Biochemist: A histidine is the only aromatic residue at this largely helical site on our target, a phosphoglycolate phosphatase from Gammaproteobacteria.

The target sequence is: MNIKQIDLTGVKGVIFDLDGTLVESSLNFTKMRDDVGCPHDQDILTFVDALSCVRTKANAHNAILRHELEDAQNAKWLEIGKAMIEKVQAHNLPMAIVTRNCRQATAIKVANNGIPIDYVLTREDAPAKPDPTALLMVANTWQLQPEDCLYVGDFIYDQQAAENAGMKWFLV

The starting minibinder, 67 residues long, is: SVSEKDLRRLKLYAKLLVEAAEEFAKAAKDAQSGSKEAEKKLETAEKDLEILIEFFEKQLEKVKAEA

Folding the sequences together gives this model.
């Protein structure tokens, strides 16, 4: 069984997660959480958004940005991600990226690897997965029904976001 | 000699710096209203810009060392 086969039957557009799907990620979430004082069982972005002190919140965003930029400098294509994009291109389907990464780190990862996807939504564009908003924004832009879209990710939040949007999904 | 990859990365960081400076300028104008939300965005924009300057400078040093 070839584990990288995606089923494009009935699919009219494909959305990819970035980290763990298209590119490798070396983010140390334990250290990131420690640096901002986030408990290890909480979502770091939600925790930081809830901070009341302006200086503390800005310092937390700064720490997260530094970790993401350092990771982005070295992130390489995953062969399975490259193969999936090539298959989607062969079917002439529109592609998008939806990621929890910030705009800057995403731009670096896409540019450094020559990822051929122009439509990109990042952390700044919509509530984080498993919230379906970013996925629904893409479907709306494509003028597609959610059930005609495929979301490809690598983690349970990706599956949950797709289910919440009414989309097909595949986990790598 | 200077690698094409490192030159491309230098140009990318310069582009990101311009965008961060634009966000800082917009946030500074919005903060003139006295809004707490606008002031929060301004502090974040300033820190983002500072980090990108650091990354640009490191990349520039790398390119200079290759030349």
């Amino acid at each position: 069984m070839n584990i990288k086969q995606i089923d494009l039957t009935g699919v009219k557009g494909v959305i990819f997660d970035l980290d763990g799907t298209l590119v490798e990620s070396s983010l140390n979430f334990t250290k990131m959480r420690d640096d901002v004082g986030c408990p290890h069982d909480q979502d770091i972005l939600t925790f930081v958004d809830a901070l009341s002190c302006v200086r503390t919140k800005a310092n937390a965003h700064n720490a997260i940005l530094r970790h993401e930029l350092e990771d982005a400098q070295n992130a390489k294509w995953l062969e399975i991600g490259k193969a999936m994009i090539e298959k989607v291109q062969a079917h002439n389907l529109p592609m998008a990226i939806v990621t929890r990464n910030c705009r800057q780190a995403t731009a670096i990862k896409v540019a450094n690897n020559g990822i051929p996807i122009d439509y990109v939504l990042t952390r700044e564009d919509a509530p984080a997965k498993p919230d379906p908003t970013a996925l629904l924004m893409v479907a709306n832009t494509w003028q597609l029904q959610p059930e005609d879209c495929l979301y490809v990710g690598d983690f349970i939040y990706d599956q949950q976001a797709a289910e919440n949007a009414g989309m097909k999904w595949f986990l790598v | 000699s200077v690698s094409e990859k490192d030159l491309r990365r230098l140009k990318l960081y310069a582009k990101l710096l311009v965008e961060a400076a634009e966000e800082f300028a917009k946030a500074a104008k919005d903060a003139q209203s006295g809004s707490k939300e606008a002031e929060k965005k301004l502090e974040t924009a300033e820190k983002d810009l500072e980090i990108l300057i650091e990354f640009f400078e490191k990349q520039l040093e790398k390119v200079k060392a290759e030349a």

How is each mutation judged?

Structural biologist: Against the parent, meaning the best design so far. All structures and effects on binding come from computational prediction, and none is measured.

Biochemist: The first round puts E19A/L52F into the binder. What happens?

Structural biologist: It is predicted to be deleterious. Helix 1 loses a charge and helix 2 gains an aromatic ring, but neither parent nor variant docks reliably, so contacts cannot tell us why.

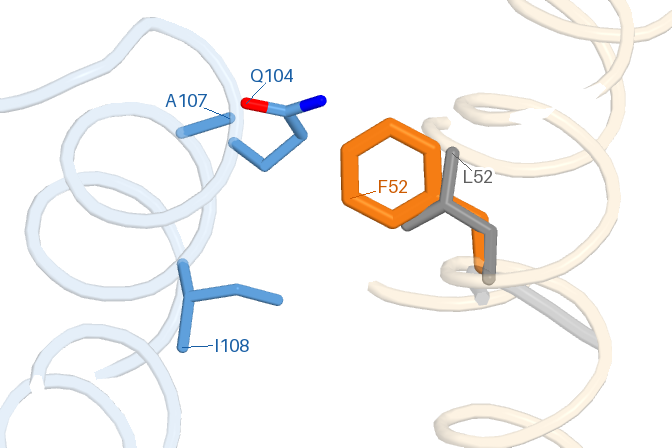
L52F is overlaid near target Q104, A107 and I108, with the old side chain gray, the new one orange and target residues blue. Here and below, any dashes link polar atoms that lie close in one sampled model; the text follows the consensus of the predictions, so the two can differ.

Biochemist: What about I51D, on helix 2?

Structural biologist: A predicted loss. Exchanging a hydrophobic side chain for a carboxylate could make this surface costlier to bury, though the binder's placement remains uncertain.

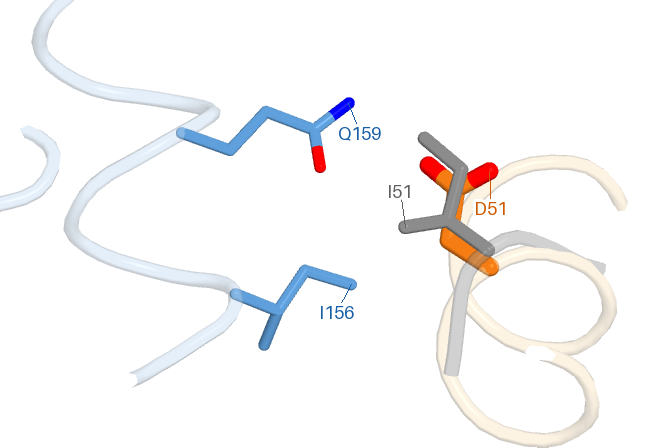
I51D is overlaid near target I156 and Q159.

Biochemist: And E19Y/E54D?

Structural biologist: That is a poorer predicted binder. One glutamate becomes aromatic and the other shortens, with no dependable contacts to interpret.

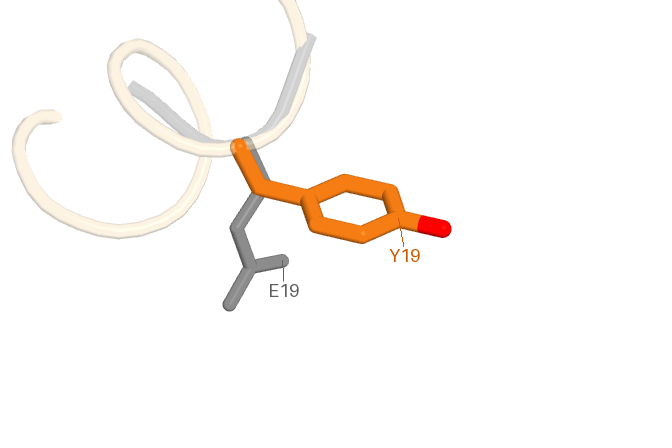
E19Y is overlaid, with no target residue close enough to draw.

Biochemist: How does K40Q/D48F fare?

Structural biologist: It is less likely to bind, by the model. Removing two charges from helix 2 and adding a ring leaves the docking unresolved.

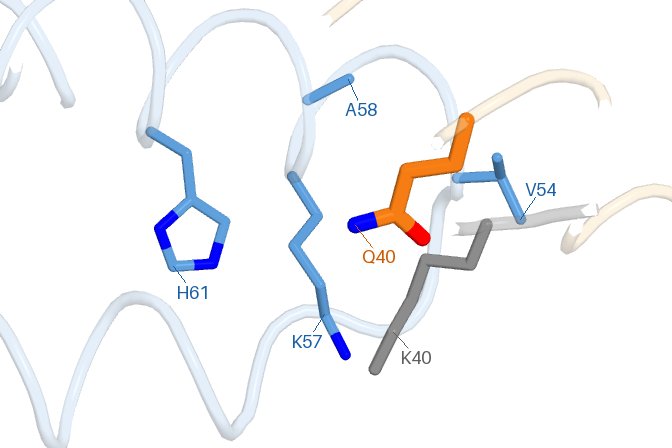
K40Q appears with target V54, K57, A58 and H61.

Biochemist: What does Y13K/E54D do?

Structural biologist: It gives a predicted loss. Helix 1 trades a ring for a flexible cation, still without a settled position. E54D recurs, but its own effect is never isolated.

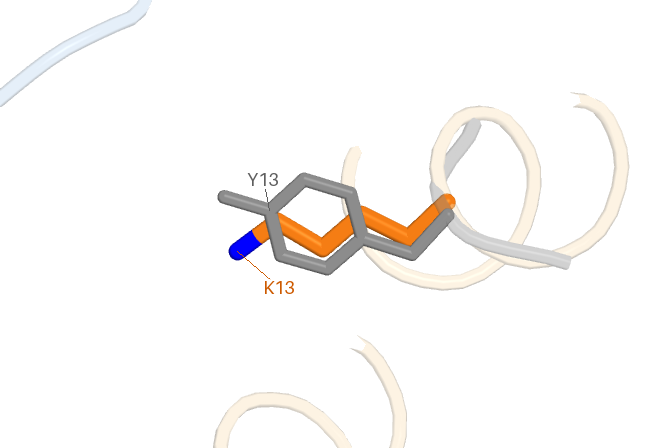
Y13K is overlaid, with no target residue within drawing range.

Biochemist: And E43R/I51K?

Structural biologist: The pair is predicted to be deleterious. Helix 2 becomes more positive, and no trustworthy complex emerges. Taken with I51D, this hints that position 51 dislikes either charge.

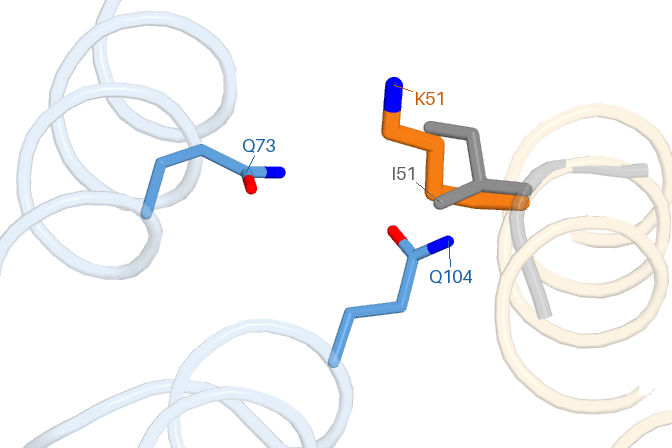
I51K is overlaid near target Q73 and Q104.

Biochemist: What comes of L52I/F55R?

Structural biologist: A poorer predicted binder. Leucine becomes its beta-branched isomer and phenylalanine becomes a cation, but uncertain docking leaves the cause open.

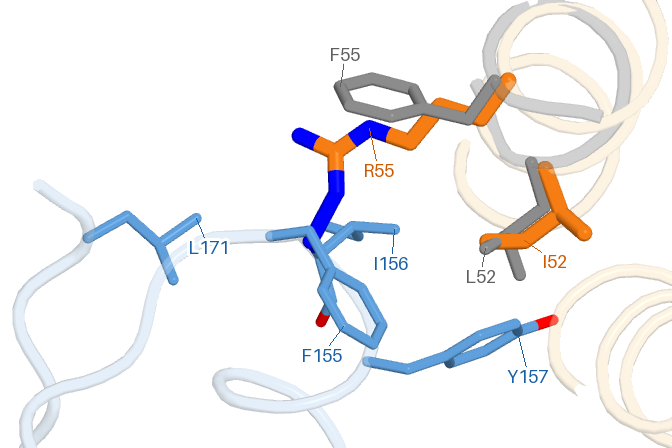
F55R and L52I are overlaid near target F155, I156, Y157 and L171.

Biochemist: How about R9G/E54Y?

Structural biologist: Another predicted loss, so the starting design remains the parent. Glycine may destabilize helix 1, though there is no credible interface to inspect.

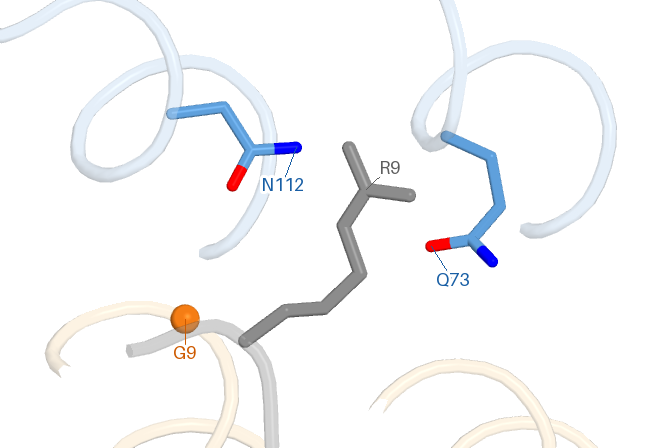
R9G appears with target Q73 and N112.

Biochemist: And T44I/I51V?

Structural biologist: This is predicted to be beneficial and becomes the parent. The binder now has a well-defined position, with I44 against target A58 and H61, and V51 against target L65 and R66. Replacing threonine's hydroxyl with hydrocarbon plausibly suits the alanine and the histidine ring, while valine keeps position 51 hydrophobic. Neither mutation can take the credit alone.

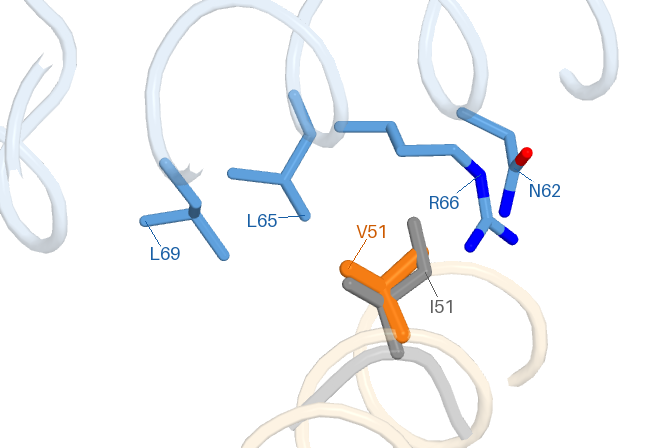
I51V appears with target N62, L65, R66 and L69.

Biochemist: What happens with L16N/D48W?

Structural biologist: A large predicted loss. In the parent, L16 rests on target Q104 and I108, and D48 on target L65, whereas the variant no longer docks reliably. Asparagine may sacrifice hydrophobic packing, tryptophan may be too bulky, or both.

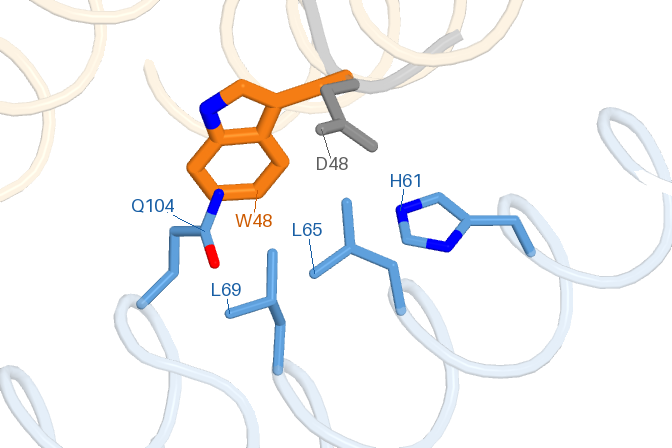
D48W is overlaid near target H61, L65, L69 and Q104.

Biochemist: And K47A/D48T?

Structural biologist: A large predicted gain, and both are carried forward. A47 keeps lysine's contact with target A58 but loses a backbone hydrogen bond to target N62. T48 still meets target L65 and adds a hydrogen bond to target H61. Binder V51 and F55 pick up target N62 and R66, respectively, while binder I44 leaves target A58. Threonine is probably easier to bury beside leucine than aspartate is, although K47A may contribute too.

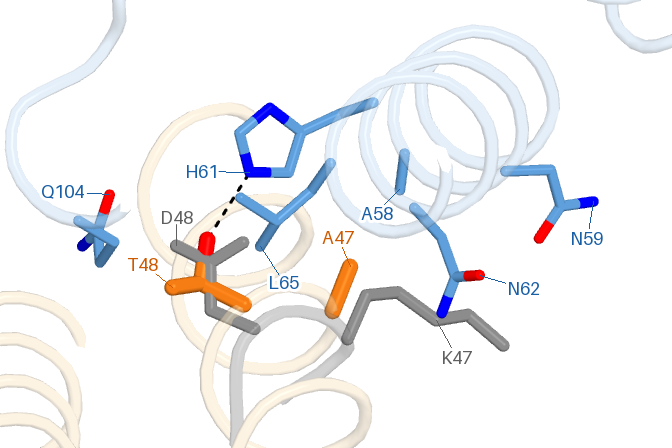
K47A and D48T appear with target residues including A58, H61, N62 and L65.

Biochemist: What does R9K do on helix 1?

Structural biologist: It is predicted to be neutral, so the parent stays. Arginine's hydrogen bond to the backbone of target Q73 disappears, and lysine only grazes target Q73 and N112. That bond seems dispensable.

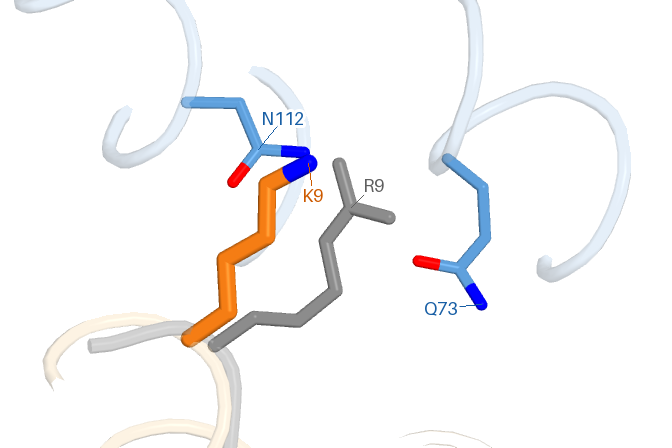
R9K appears with target Q73 and N112.

Biochemist: And R9L?

Structural biologist: That is a better predicted binder and the new parent. Leucine lies against target Q73 in place of the hydrogen bond, while binder A47 loses touch with target A58. Since lysine offers no advantage, nonpolar packing probably matters more than simply removing arginine.

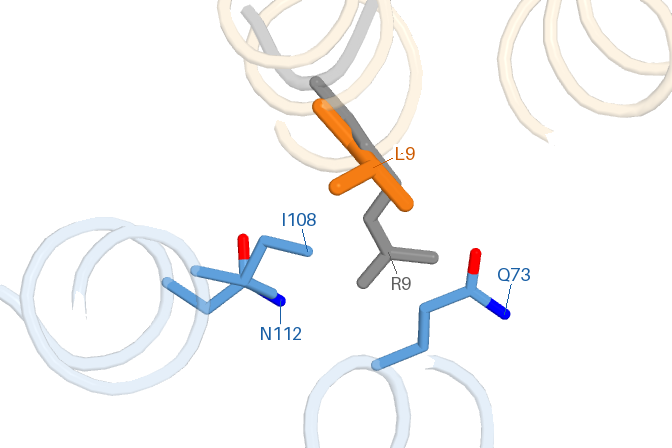
R9L appears with target Q73, I108 and N112.

Biochemist: How does the round with L16R/L52F go?

Structural biologist: The variant is far less likely to bind, by the model. Both parent leucines contact target Q104, and L16 also meets target I108; without them, the placement becomes uncertain. A charge beside isoleucine or crowding by the ring could be responsible.

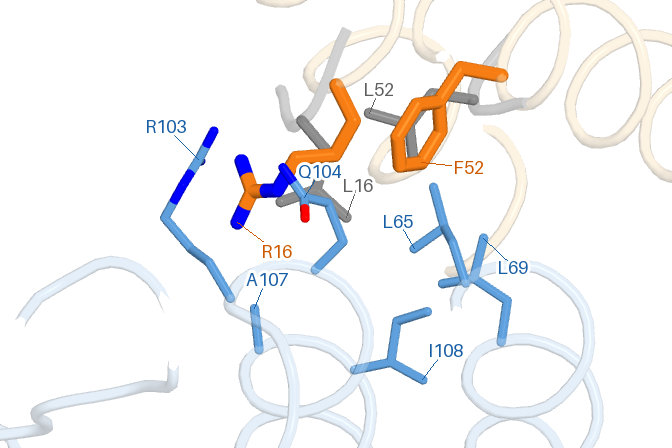
L16R and L52F appear with target L65, L69, R103, Q104, A107 and I108.

Biochemist: What about L12F/E23D, both on helix 1?

Structural biologist: It is predicted to be deleterious. F12 retains leucine's contact with target I108 and adds target A107 and A111. D23 forms a salt bridge with target R103, where E23 has no consistent partner. These added contacts do not explain the loss.

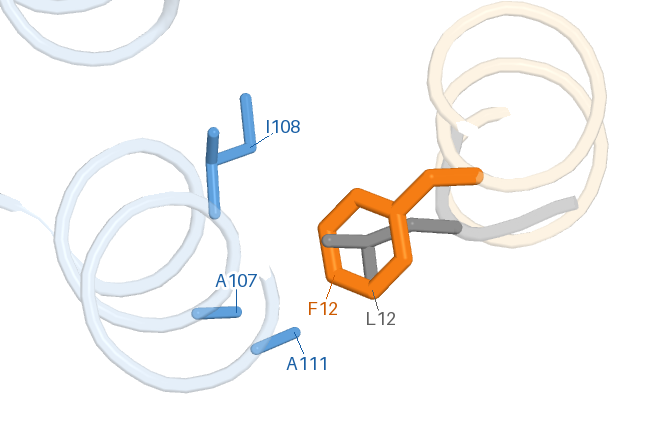
L12F appears with target A107, I108 and A111.

Biochemist: And L12I?

Structural biologist: It is neutral in the prediction and is not kept. Isoleucine reaches target A111 and N112 as well as I108, so again, touching more of this helix brings no evident reward.

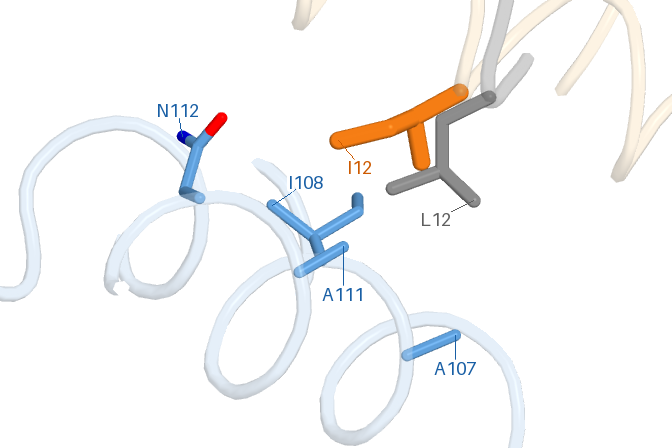
L12I appears with target A107, I108, A111 and N112.

Biochemist: What comes of K40V/F55E?

Structural biologist: A predicted loss. V40 settles against target V54, which lysine only brushes. However, the parent's F55 spreads across target R66, L69, E70 and Q73, whereas E55 just hydrogen-bonds to that glutamine. Losing the ring's broad surface probably outweighs anything valine adds.

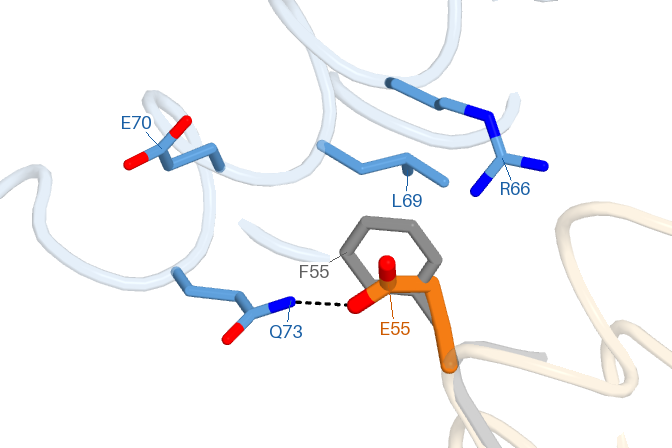
F55E appears with target R66, L69, E70 and Q73.

Biochemist: How about K5N/L16A?

Structural biologist: It makes a poorer predicted binder. N5 loses lysine's glancing contact with target Q73. A16 falls short of target I108 and hardly reaches target Q104. Elsewhere, binder L12 gains target A111, and binder T48 slips off target L65. Every replacement of L16 accompanies a predicted loss, suggesting that its size and hydrophobicity matter, though each comes with another mutation.

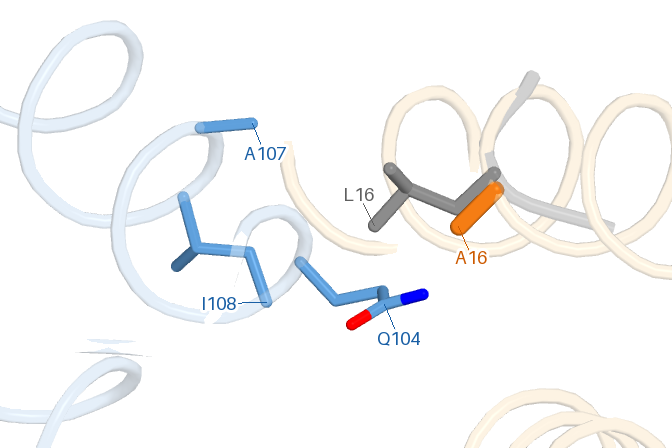
L16A appears with target Q104, A107 and I108.

Biochemist: And K40E/E54N?

Structural biologist: A predicted gain, and both are kept. Where lysine skims target V54, E40 packs against target V54 and K57 and forms a salt bridge with the latter. N54 replaces glutamate's salt bridge to target R66 with a hydrogen bond. Binder K58 gains a salt bridge with target E70, and binder A47 regains target A58. Better charge matching is a plausible reason, but the two effects cannot be separated.

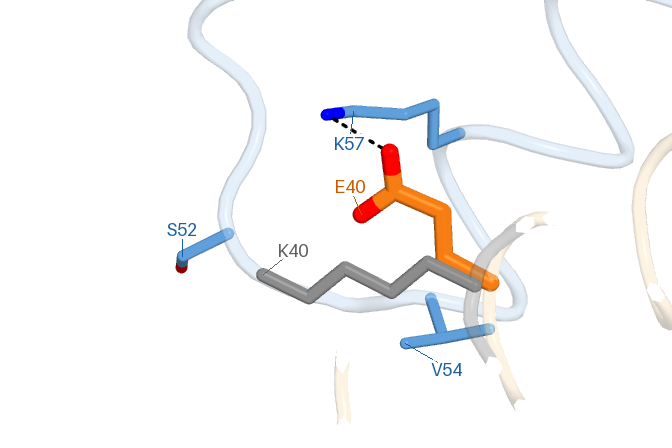
K40E appears with target S52, V54 and K57.

Biochemist: Which design comes out best overall?

Structural biologist: The one carrying R9L/K40E/T44I/K47A/D48T/I51V/E54N, a far better predicted binder than the start, with a confidently modelled interface.

Its sequence is: SVSEKDLRLLKLYAKLLVEAAEEFAKAAKDAQSGSKEAEEKLEIAEATLEVLINFFEKQLEKVKAEA

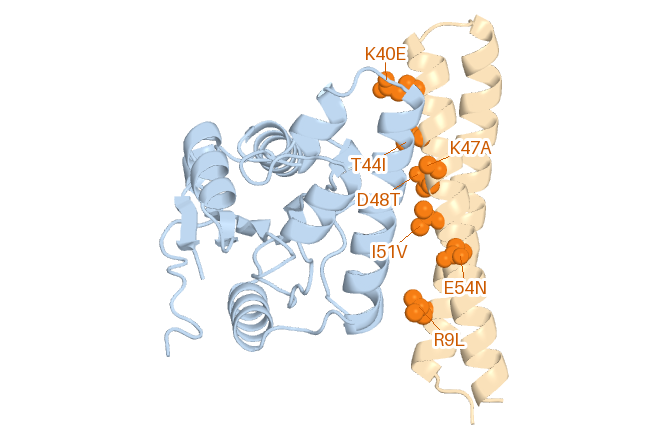
The final complex shows the target in pale blue, the binder in pale orange and side chains that differ from the start as orange spheres.

Biochemist: So what does this target want from a binder?

Structural biologist: The predictions favor a mostly nonpolar face spanning two helices. On helix 2, hydrophobic I44 meets target K57 and H61, while compact, uncharged A47, T48 and V51 follow the target helix from A58 to R66. The earlier hydrogen bond from T48 to the histidine is not among the final contacts. Binder L52 meets target Q104, and aromatic F55 covers target R66, L69, E70 and Q73. On helix 1, L9, L12, Y13 and L16 gather around target I108, with Y13 also hydrogen-bonding to target Q73.

Around that core, the predictions favor complementary polar groups: binder E19, E40 and K58 opposite target R103, K57 and E70, respectively, and binder N54 beside target R66.

They disfavor charge at binder position 51 or 55, large rings at 48 or 52, and small or polar replacements for L16, though most of that evidence comes from paired mutations. Extra contacts alone, as at binder position 12, do not ensure a predicted gain.